The target is a bacterial protein containing a DUF1285 domain. Its binding site draws on helix, strand and loop, and consists of a largely aromatic patch bordered by charged side chains.

Target sequence: MRSVEDDLQPCLIYIDKEGRWFHKGVEMVRREFVQSFYQQMEMDDAGRYVILWGGERCYVDVEDTAFVVNRVSSPGEKEGEGTGFKIRLSDDTEEELMPDTLYLGENNILYCKVKEGNFPARFNRAAYYQLTAHVEPGEEGYVLPVNGRKFTIGSKDA

The binder is an 84-residue minibinder that meets this site with its first and third helices.

Starting sequence: NGRAVARFFRFLYDKFQQLMDDAKADGEITDDERDELMEELDALLETAVADALDEADPDSDRKYVRNFRKFERINRKIRALKNR

Computed backbone of the complex, before any changes:
Amino acid sequence: MRSVEDDLQPCLIYIDKEGRWFHKGVEMVRREFVQSFYQQMEMDDAGRYVILWGGERCYVDVEDTAFVVNRVSSPGEKEGEGTGFKIRLSDDTEEELMPDTLYLGENNILYCKVKEGNFPARFNRAAYYQLTAHVEPGEEGYVLPVNGRKFTIGSKDA
Amino acid sequence: NGRAVARFFRFLYDKFQQLMDDAKADGEITDDERDELMEELDALLETAVADALDEADPDSDRKYVRNFRKFERINRKIRALKNR
């Protein structure tokens, strides 16, 4: 358990399992607010989420993961395009899925790592179905075929 | 936790100032439009910080929501000017 500095304050921010942001219970519906706060987010060694405000840190209350995968796009068909899956995140950015980071957690919730592996991300219901349309049964569990390789979906390594 | 609320509003203020300065530099809003919005934003921040720090006020939650909504209104005004 790491020590909290005397000046560390709560951000009074709550992020639910769908990636909705609340400050003091008021939902932040303006995307510019949410995007700005995501850009200042860090994760400490104990897995706690913090936001850096003007050289000061505050902690964030997160239900499951701060980043949520809300859309999955199939591999591109055009020559020279990446052949992996693209994922859209709750911060309104897109990146390539890292299929070796997929794992199935409790209650069959699907997760991956995002932002160069720095953050876990929960798949929402729509993204889950979009990805699992491509999943196949394999000898040791389910596999996702990507660019001629098969990636076994791991289970619950926290 | 009035200090945390005050810092939240200061963060929004800084981001809106940056947004307006960028919009002016890009020609999307005029000097006069930026100055009017900055006067509104300055007054809002002063009120929002004072309200946040007055933690004993029984109306503090209502004032918080009112101030938050005023920041949302300024954001919409900036967007409307940029998109005309």

All structures and effects described here come from a model's assessment of the interface, not from measurement. Each variant is built on and compared with the reference, the best design so far.

The first variant changes Lys15 to Ile in helix 1, where the lysine rests against the target's Ser36. Predicted binding is improved, and this becomes the reference. The isoleucine keeps Ser36 and also reaches the target's Phe37 and Trp53, which suggests that a nonpolar side chain suits these rings better than a charged one. Nearby, the binder's Asp14 gains a hydrogen bond to Trp53, while its Arg7 and Phe8 lose contact with that ring.

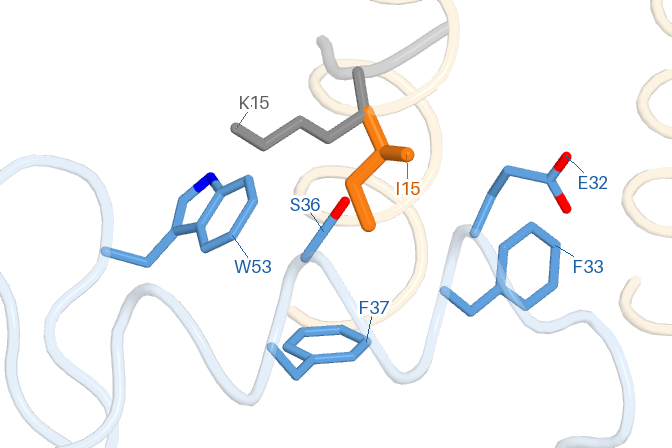
Lys15 to Ile beside target Ser36, Phe37 and Trp53, with the old side chain gray, the new one orange and target residues blue. Throughout, dashed lines are the polar contacts of just the one model drawn; the discussion ignores those that don't recur across predictions.

Three helix 1 mutations come next: Ala4 to Ile, Arg7 to Phe and Phe11 to Met. On the target, the alanine touches Leu12, the arginine hydrogen-bonds to the Pro10 backbone, and the phenylalanine lies against Phe37 and Trp53. The model finds this variant more likely to bind, so all three are carried forward. Ile4 spreads along the target loop from Gln9 to Leu12, Phe7 leans on target Glu56, and Met11 keeps both aromatic partners. Flexible methionine may fit those rings more comfortably, but no single mutation can be credited.

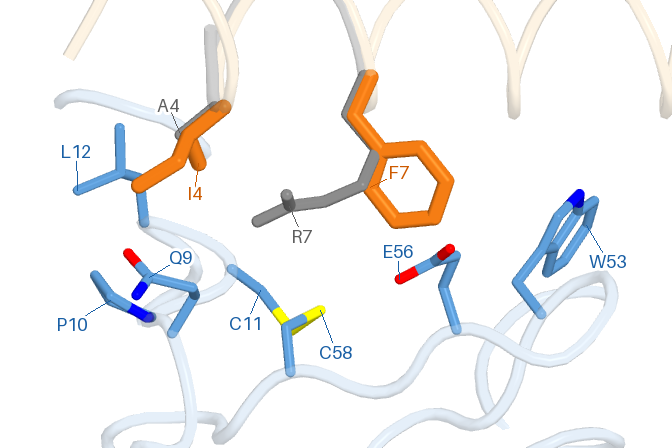
Ala4 to Ile and Arg7 to Phe, with target Gln9 through Leu12, Trp53 and Glu56.

Phe7 to His, Leu12 to Val and Glu72 to Asp span both binding helices. Their target partners are, respectively, Glu56, the Phe33 and Phe37 pair, and Arg30 with Phe33. Predicted binding is much weaker. Asp72 forms a salt bridge with Arg30, but His7 only grazes Glu56 and Val12 no longer reaches Phe37. Shortening a side chain over the aromatic patch plausibly costs more than the charge pair returns.

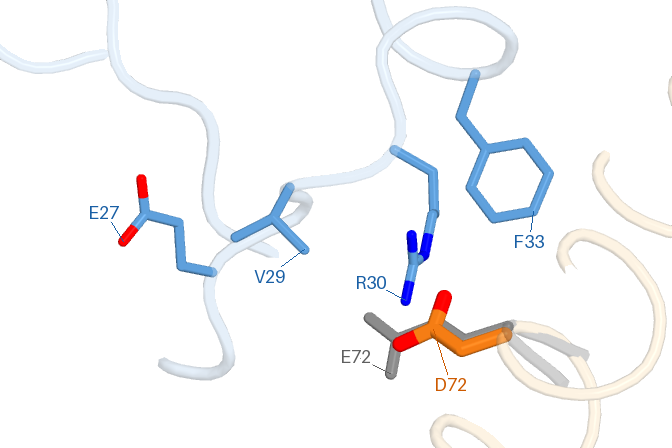
Glu72 to Asp near target Arg30 and Phe33.

Another variant combines Ile4 to Ser, Met11 to Phe and Arg79 to Lys. The isoleucine lines the target's Gln9 loop, the methionine touches its Phe37 and Trp53, and the arginine, in helix 3, pairs with its Glu32. Predicted binding is reduced. Ser4 hydrogen-bonds to the target's Pro10 backbone, but Lys79 lacks the salt bridge. The binder's Ile15 also loses Phe37 and Trp53, perhaps crowded out by the ring at position 11.

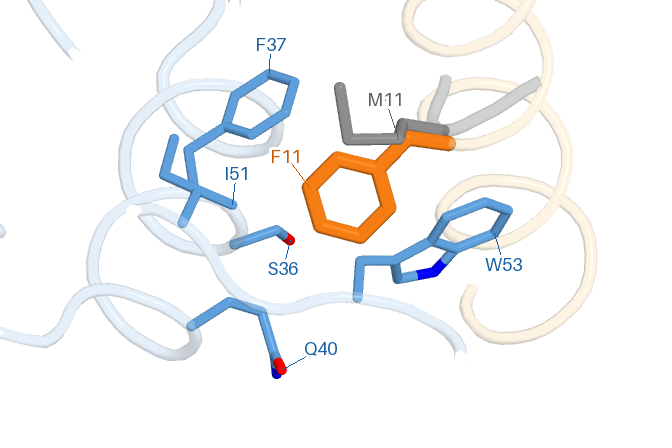
Met11 to Phe among target Phe37, Gln40 and Trp53.

Ile15 to Val is tested with Val65 to Trp and Glu72 to Val. In the reference, Ile15 contacts target Ser36, Phe37 and Trp53, Val65 brushes target Val26, and Glu72 lies against target Arg30 and Phe33. By the model, the result is far less likely to bind. It cannot be placed reliably on the target, so its contacts are unknown. Thinner packing, a bulky tryptophan and the loss of an acid near Arg30 are all possible causes.

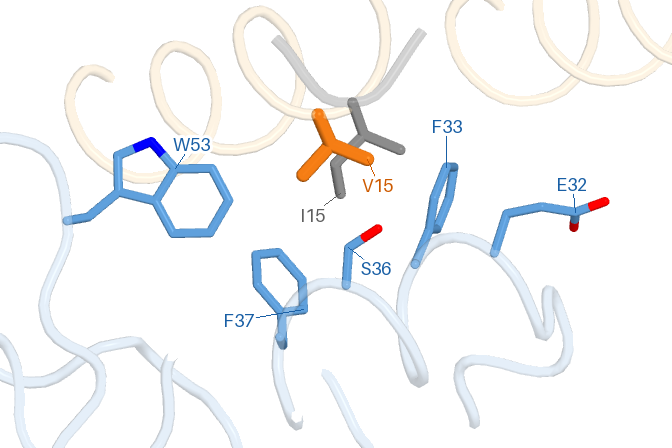
Ile15 to Val, with target Ser36, Phe37 and Trp53.

The next set is Phe7 to Lys, Tyr64 to Ile and Asn75 to Trp. Phe7 touches target Glu56, and Asn75 hydrogen-bonds to target Arg30. Tyr64, in helix 3, sits against the target's His23, Lys24 and Val26, hydrogen-bonding to both the backbone and side chain of the histidine. Predicted binding drops sharply, and the model settles on no dependable arrangement. An isoleucine side chain cannot make the tyrosine's hydrogen bonds, so that mutation is a reasonable suspect.

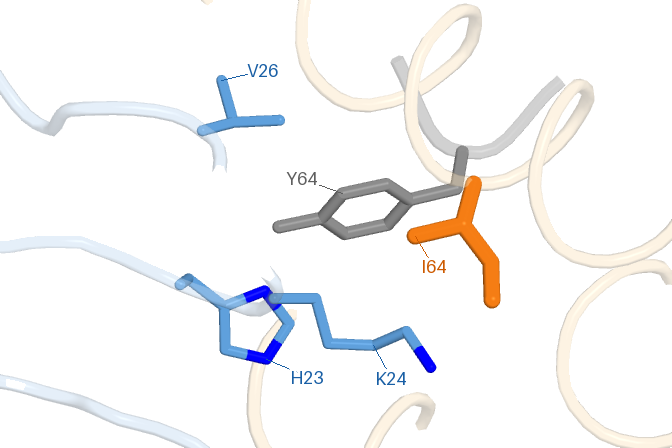
Tyr64 to Ile beside target His23, Lys24 and Val26.

Ile4 to Val, Phe7 to Tyr and Met11 to Ile alter the residues facing the target's Gln9 loop, its Glu56, and its Phe37 and Trp53. This variant has far weaker predicted binding. Most contacts survive, and Tyr7 adds a hydrogen bond to the Trp53 backbone, although Val4 loses target Pro10 and Ile15 loses Phe37. These small shifts do not readily explain so large an effect.

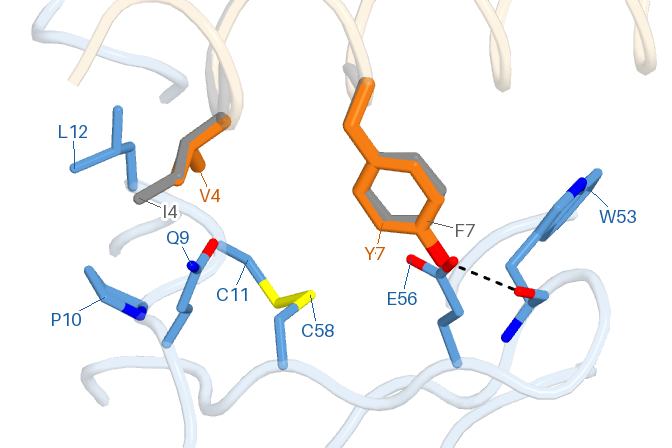
Ile4 to Val and Phe7 to Tyr, with target Gln9 through Leu12, Trp53 and Glu56.

Phe7 to Asn, on its own, replaces the ring that rests on target Glu56. Predicted binding is essentially unchanged, and the reference stays. The asparagine hardly reaches Glu56, so the ring's contact probably contributes little.

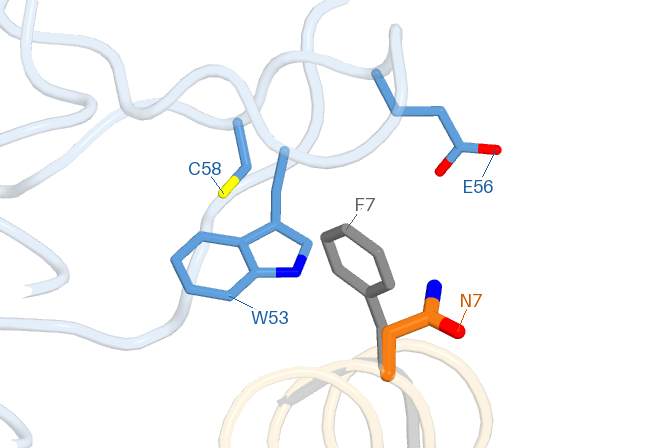
Phe7 to Asn near target Trp53, Glu56 and Cys58.

Val5 to Leu, Phe8 to Tyr and Leu12 to Ile all lie in helix 1. On the target, the valine touches Lys24, the phenylalanine sits among His23, Met28 and Phe37, and the leucine covers Phe33 and Phe37. The model rates this combination much less likely to bind. Leu5 makes only glancing contacts, while Tyr8 and Ile12 keep their predecessors' partners. The contacts reveal little, but a hydroxyl or a shifted branch may fit poorly in a snug nonpolar space.

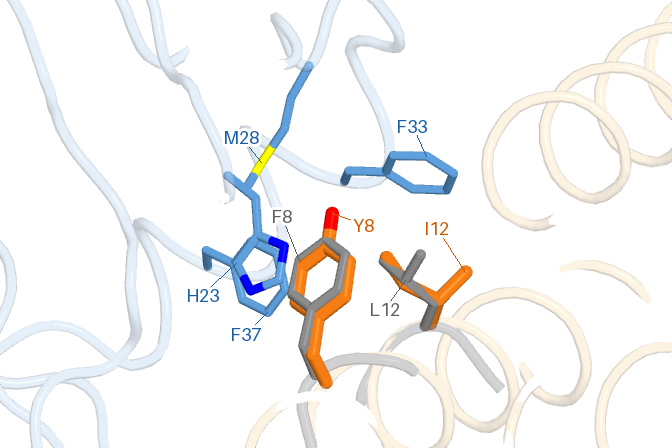
Phe8 to Tyr and Leu12 to Ile against target His23, Met28, Phe33 and Phe37.

Farther along helix 1, Leu19 to Phe changes a residue that touches target Glu32. Predicted binding is weaker. The phenylalanine touches the same glutamate, so the contacts leave the loss unexplained.

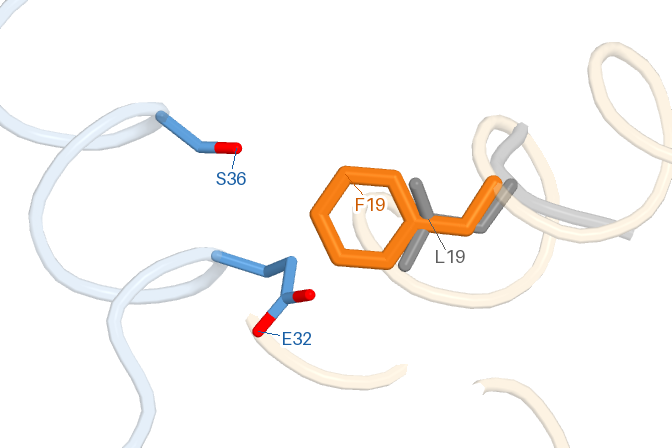
Leu19 to Phe beside target Glu32 and Ser36.

Phe7 to Arg, Phe16 to Leu and Arg76 to Asp are made together. Phe7 rests on target Glu56, Phe16 on target Phe33, and Arg76, in helix 3, sits close to target Arg30. Predicted binding is stronger, making this the new reference. Arg7 forms a salt bridge with Glu56 and hydrogen-bonds to the target backbone at Trp53 and Glu56. Leu16 keeps Phe33, which Ile15 now touches too, and Asp76 pairs with Arg30. Turning repulsion into attraction is a likely contributor, though it is not tested alone.

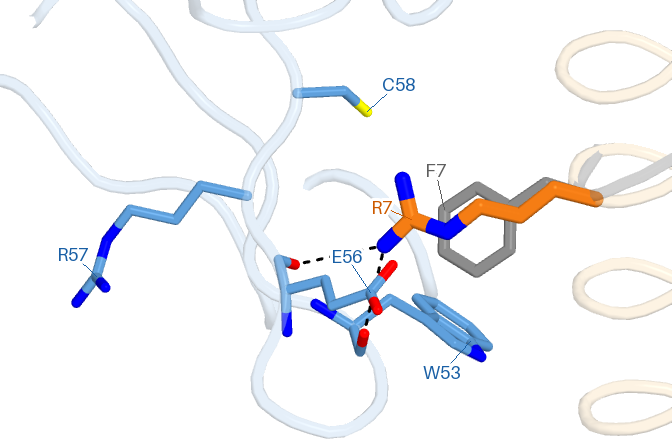
Phe7 to Arg, with target Trp53, Glu56, Arg57 and Cys58.

The following variant carries Arg7 to His, Asp61 to Glu and Asn75 to Trp. Arg7 holds target Glu56 and the Trp53 backbone, Asp61 just reaches target Lys24, and Asn75 now contacts target Glu32 and Phe33. By the model, it is about as likely to bind, and it is not kept. Glu61 gains a salt bridge to Lys24, and Trp75 covers target Arg30, Glu32 and Phe33, but binder positions 7 and 79 lose their salt bridges. The gains and losses may cancel.

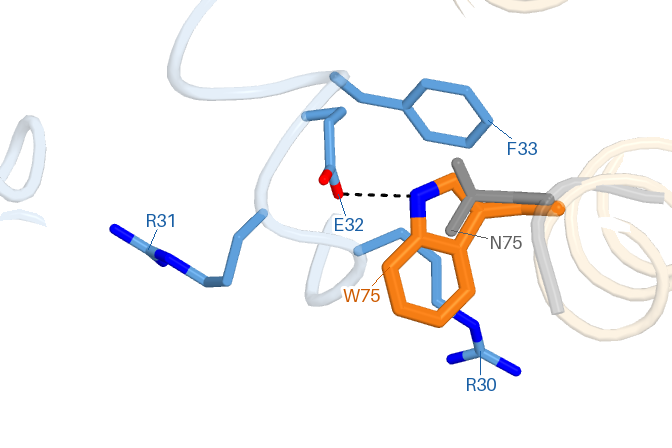
Asn75 to Trp alongside target Arg30 through Phe33.

Phe8 to Gln, Ile15 to Ser and Leu16 to Trp change the middle of helix 1. On the target, the phenylalanine meets His23, Met28 and Phe37, the isoleucine meets Phe33, Ser36, Phe37 and Trp53, and the leucine meets Phe33. Predicted binding is greatly reduced, with no trustworthy model of the complex. Two polar replacements probably strip away much of the hydrophobic surface facing the patch, and the tryptophan may add crowding.

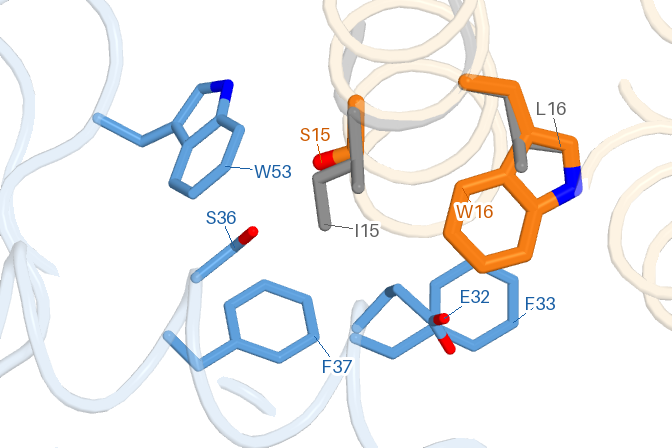
Ile15 to Ser and Leu16 to Trp, laid onto the reference's pose, with target Phe33, Ser36, Phe37 and Trp53.

Ile4 to Ala is combined with Leu19 to Ile and Arg34 to Tyr. Ile4 now touches target Pro10 and Leu12, Leu19 touches target Glu32, and Arg34, in helix 2, has no lasting contact. Predicted binding stays about level, and the reference is retained. Ala4 keeps only the target's Leu12, Ile19 still meets Glu32, and Tyr34 remains off the interface. The Pro10 contact appears dispensable.

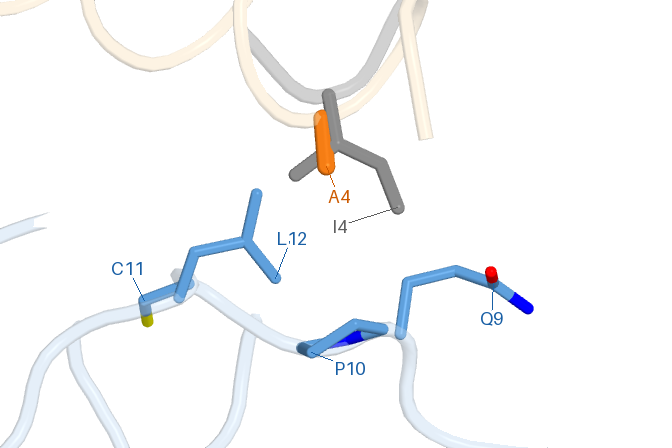
Ile4 to Ala beside target Gln9 through Leu12.

In helix 3, Phe68 to Ser comes with Phe71 to Ala and Asp76 to Pro. Phe68 lies on target Val26 and Met28, Phe71 skims target Phe33, and Asp76 pairs with target Arg30. The model makes binding far less likely. Ser68 has no stable contact, Ala71 stays marginal, and Pro76 touches Arg30 without a salt bridge. Lost packing and charge pairing could both matter, and proline, lacking a backbone amide hydrogen, may also disturb the helix.

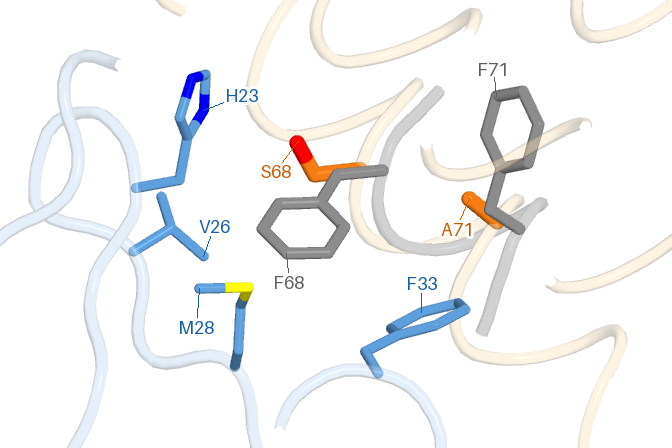
Phe68 to Ser and Phe71 to Ala, with target Val26, Met28 and Phe33.

Ile4 to Ala appears again, with Lys63 to Arg and Phe68 to Arg. The isoleucine contacts target Pro10 and Leu12, the lysine has no regular partner, and the phenylalanine covers target Val26 and Met28. There is little change in predicted binding, and none is adopted. Ala4 loses Pro10 and Arg63 stays clear of the target. Arg68 lies against Val26 and hydrogen-bonds to the target backbone at Val26 and Glu27, which may make up for the missing ring.

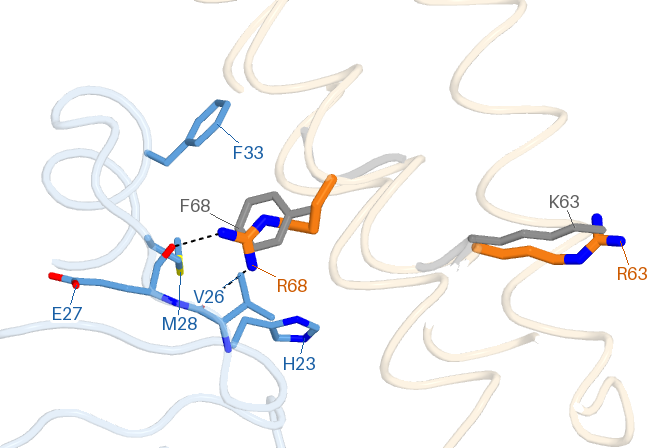
Phe68 to Arg and Lys63 to Arg, with target Val26, Glu27 and Met28.

Made alone, Ile4 to Ala trims the side chain touching target Pro10 and Leu12. Predicted binding is about the same, so the reference stands. Alanine contacts just the leucine, and this isolated comparison suggests that the extra reach of isoleucine adds little.

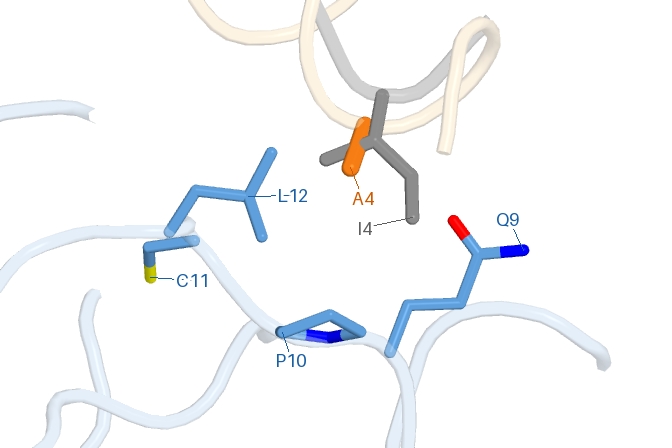
Ile4 to Ala, with target Gln9, Pro10, Cys11 and Leu12.

Phe8 to Tyr is joined by Leu12 to Tyr and Glu72 to Gln. Phe8 sits among target His23, Met28 and Phe37, the binder's Leu12 covers target Phe33 and Phe37, and Glu72 forms a salt bridge with target Arg30. Predicted binding is much reduced. Tyr8 trades Met28 for target Ile13, Tyr12 reaches Met28 and hydrogen-bonds to His23, and Gln72 touches Arg30 without pairing charges. The tyrosines may disrupt a close fit, and the lost salt bridge could add to the cost.

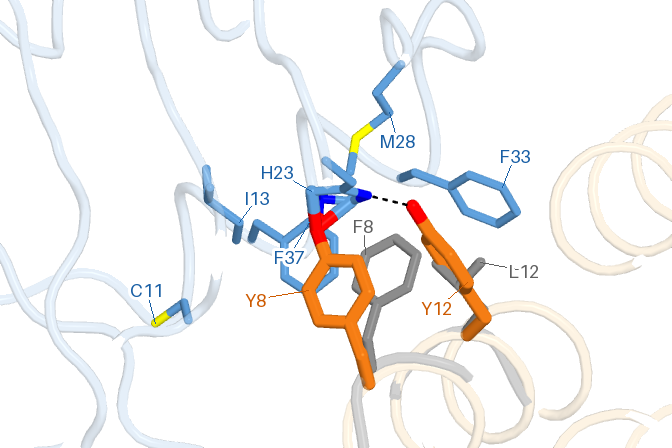
Phe8 to Tyr and Leu12 to Tyr among target Ile13, His23, Met28, Phe33 and Phe37.

The best design overall is the variant that introduces Phe7 to Arg, Phe16 to Leu and Arg76 to Asp. It differs from the start by Ile4, Met11, Ile15, Leu16 and Asp76, with position 7 back at arginine. Its predicted binding is far stronger than the start's, and the model is confident in its interface.

Final sequence: NGRIVARFFRMLYDILQQLMDDAKADGEITDDERDELMEELDALLETAVADALDEADPDSDRKYVRNFRKFERINDKIRALKNR

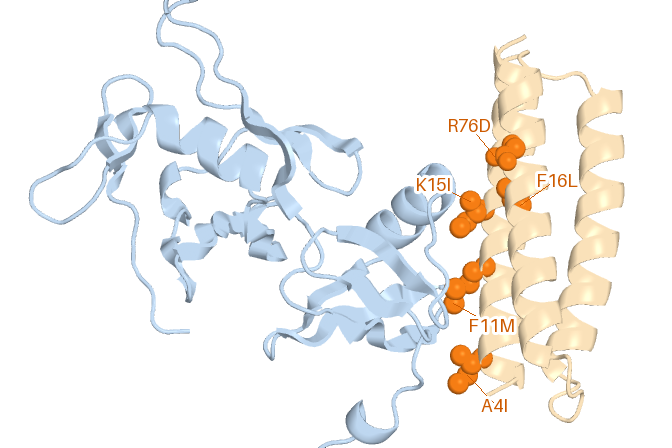
The whole final complex, with the target pale blue, the binder pale orange and side chains that differ from the start as orange spheres.

The predictions favor a closely fitted nonpolar face on helix 1, with Phe8, Met11, Leu12, Ile15 and Leu16 covering the target's Met28, Phe33, Phe37 and Trp53. Isoleucine in place of lysine at 15 has the most direct support. On helix 3, they favor Tyr64 hydrogen-bonding to target His23, a long or aromatic side chain at 68 against target Val26, acids at 72 and 76 facing target Arg30, and Arg79 facing target Glu32, although this evidence comes from combined mutations. Binder positions 4 and 7 are more forgiving, with alanine serving at 4 and no ring needed at 7.

The predictions argue against phenylalanine at binder position 19. Less certainly, they also argue against polar or shortened side chains over the aromatic patch, tyrosine at 8 or 12, proline within helix 3, and a positive charge at 76 beside the target's Arg30.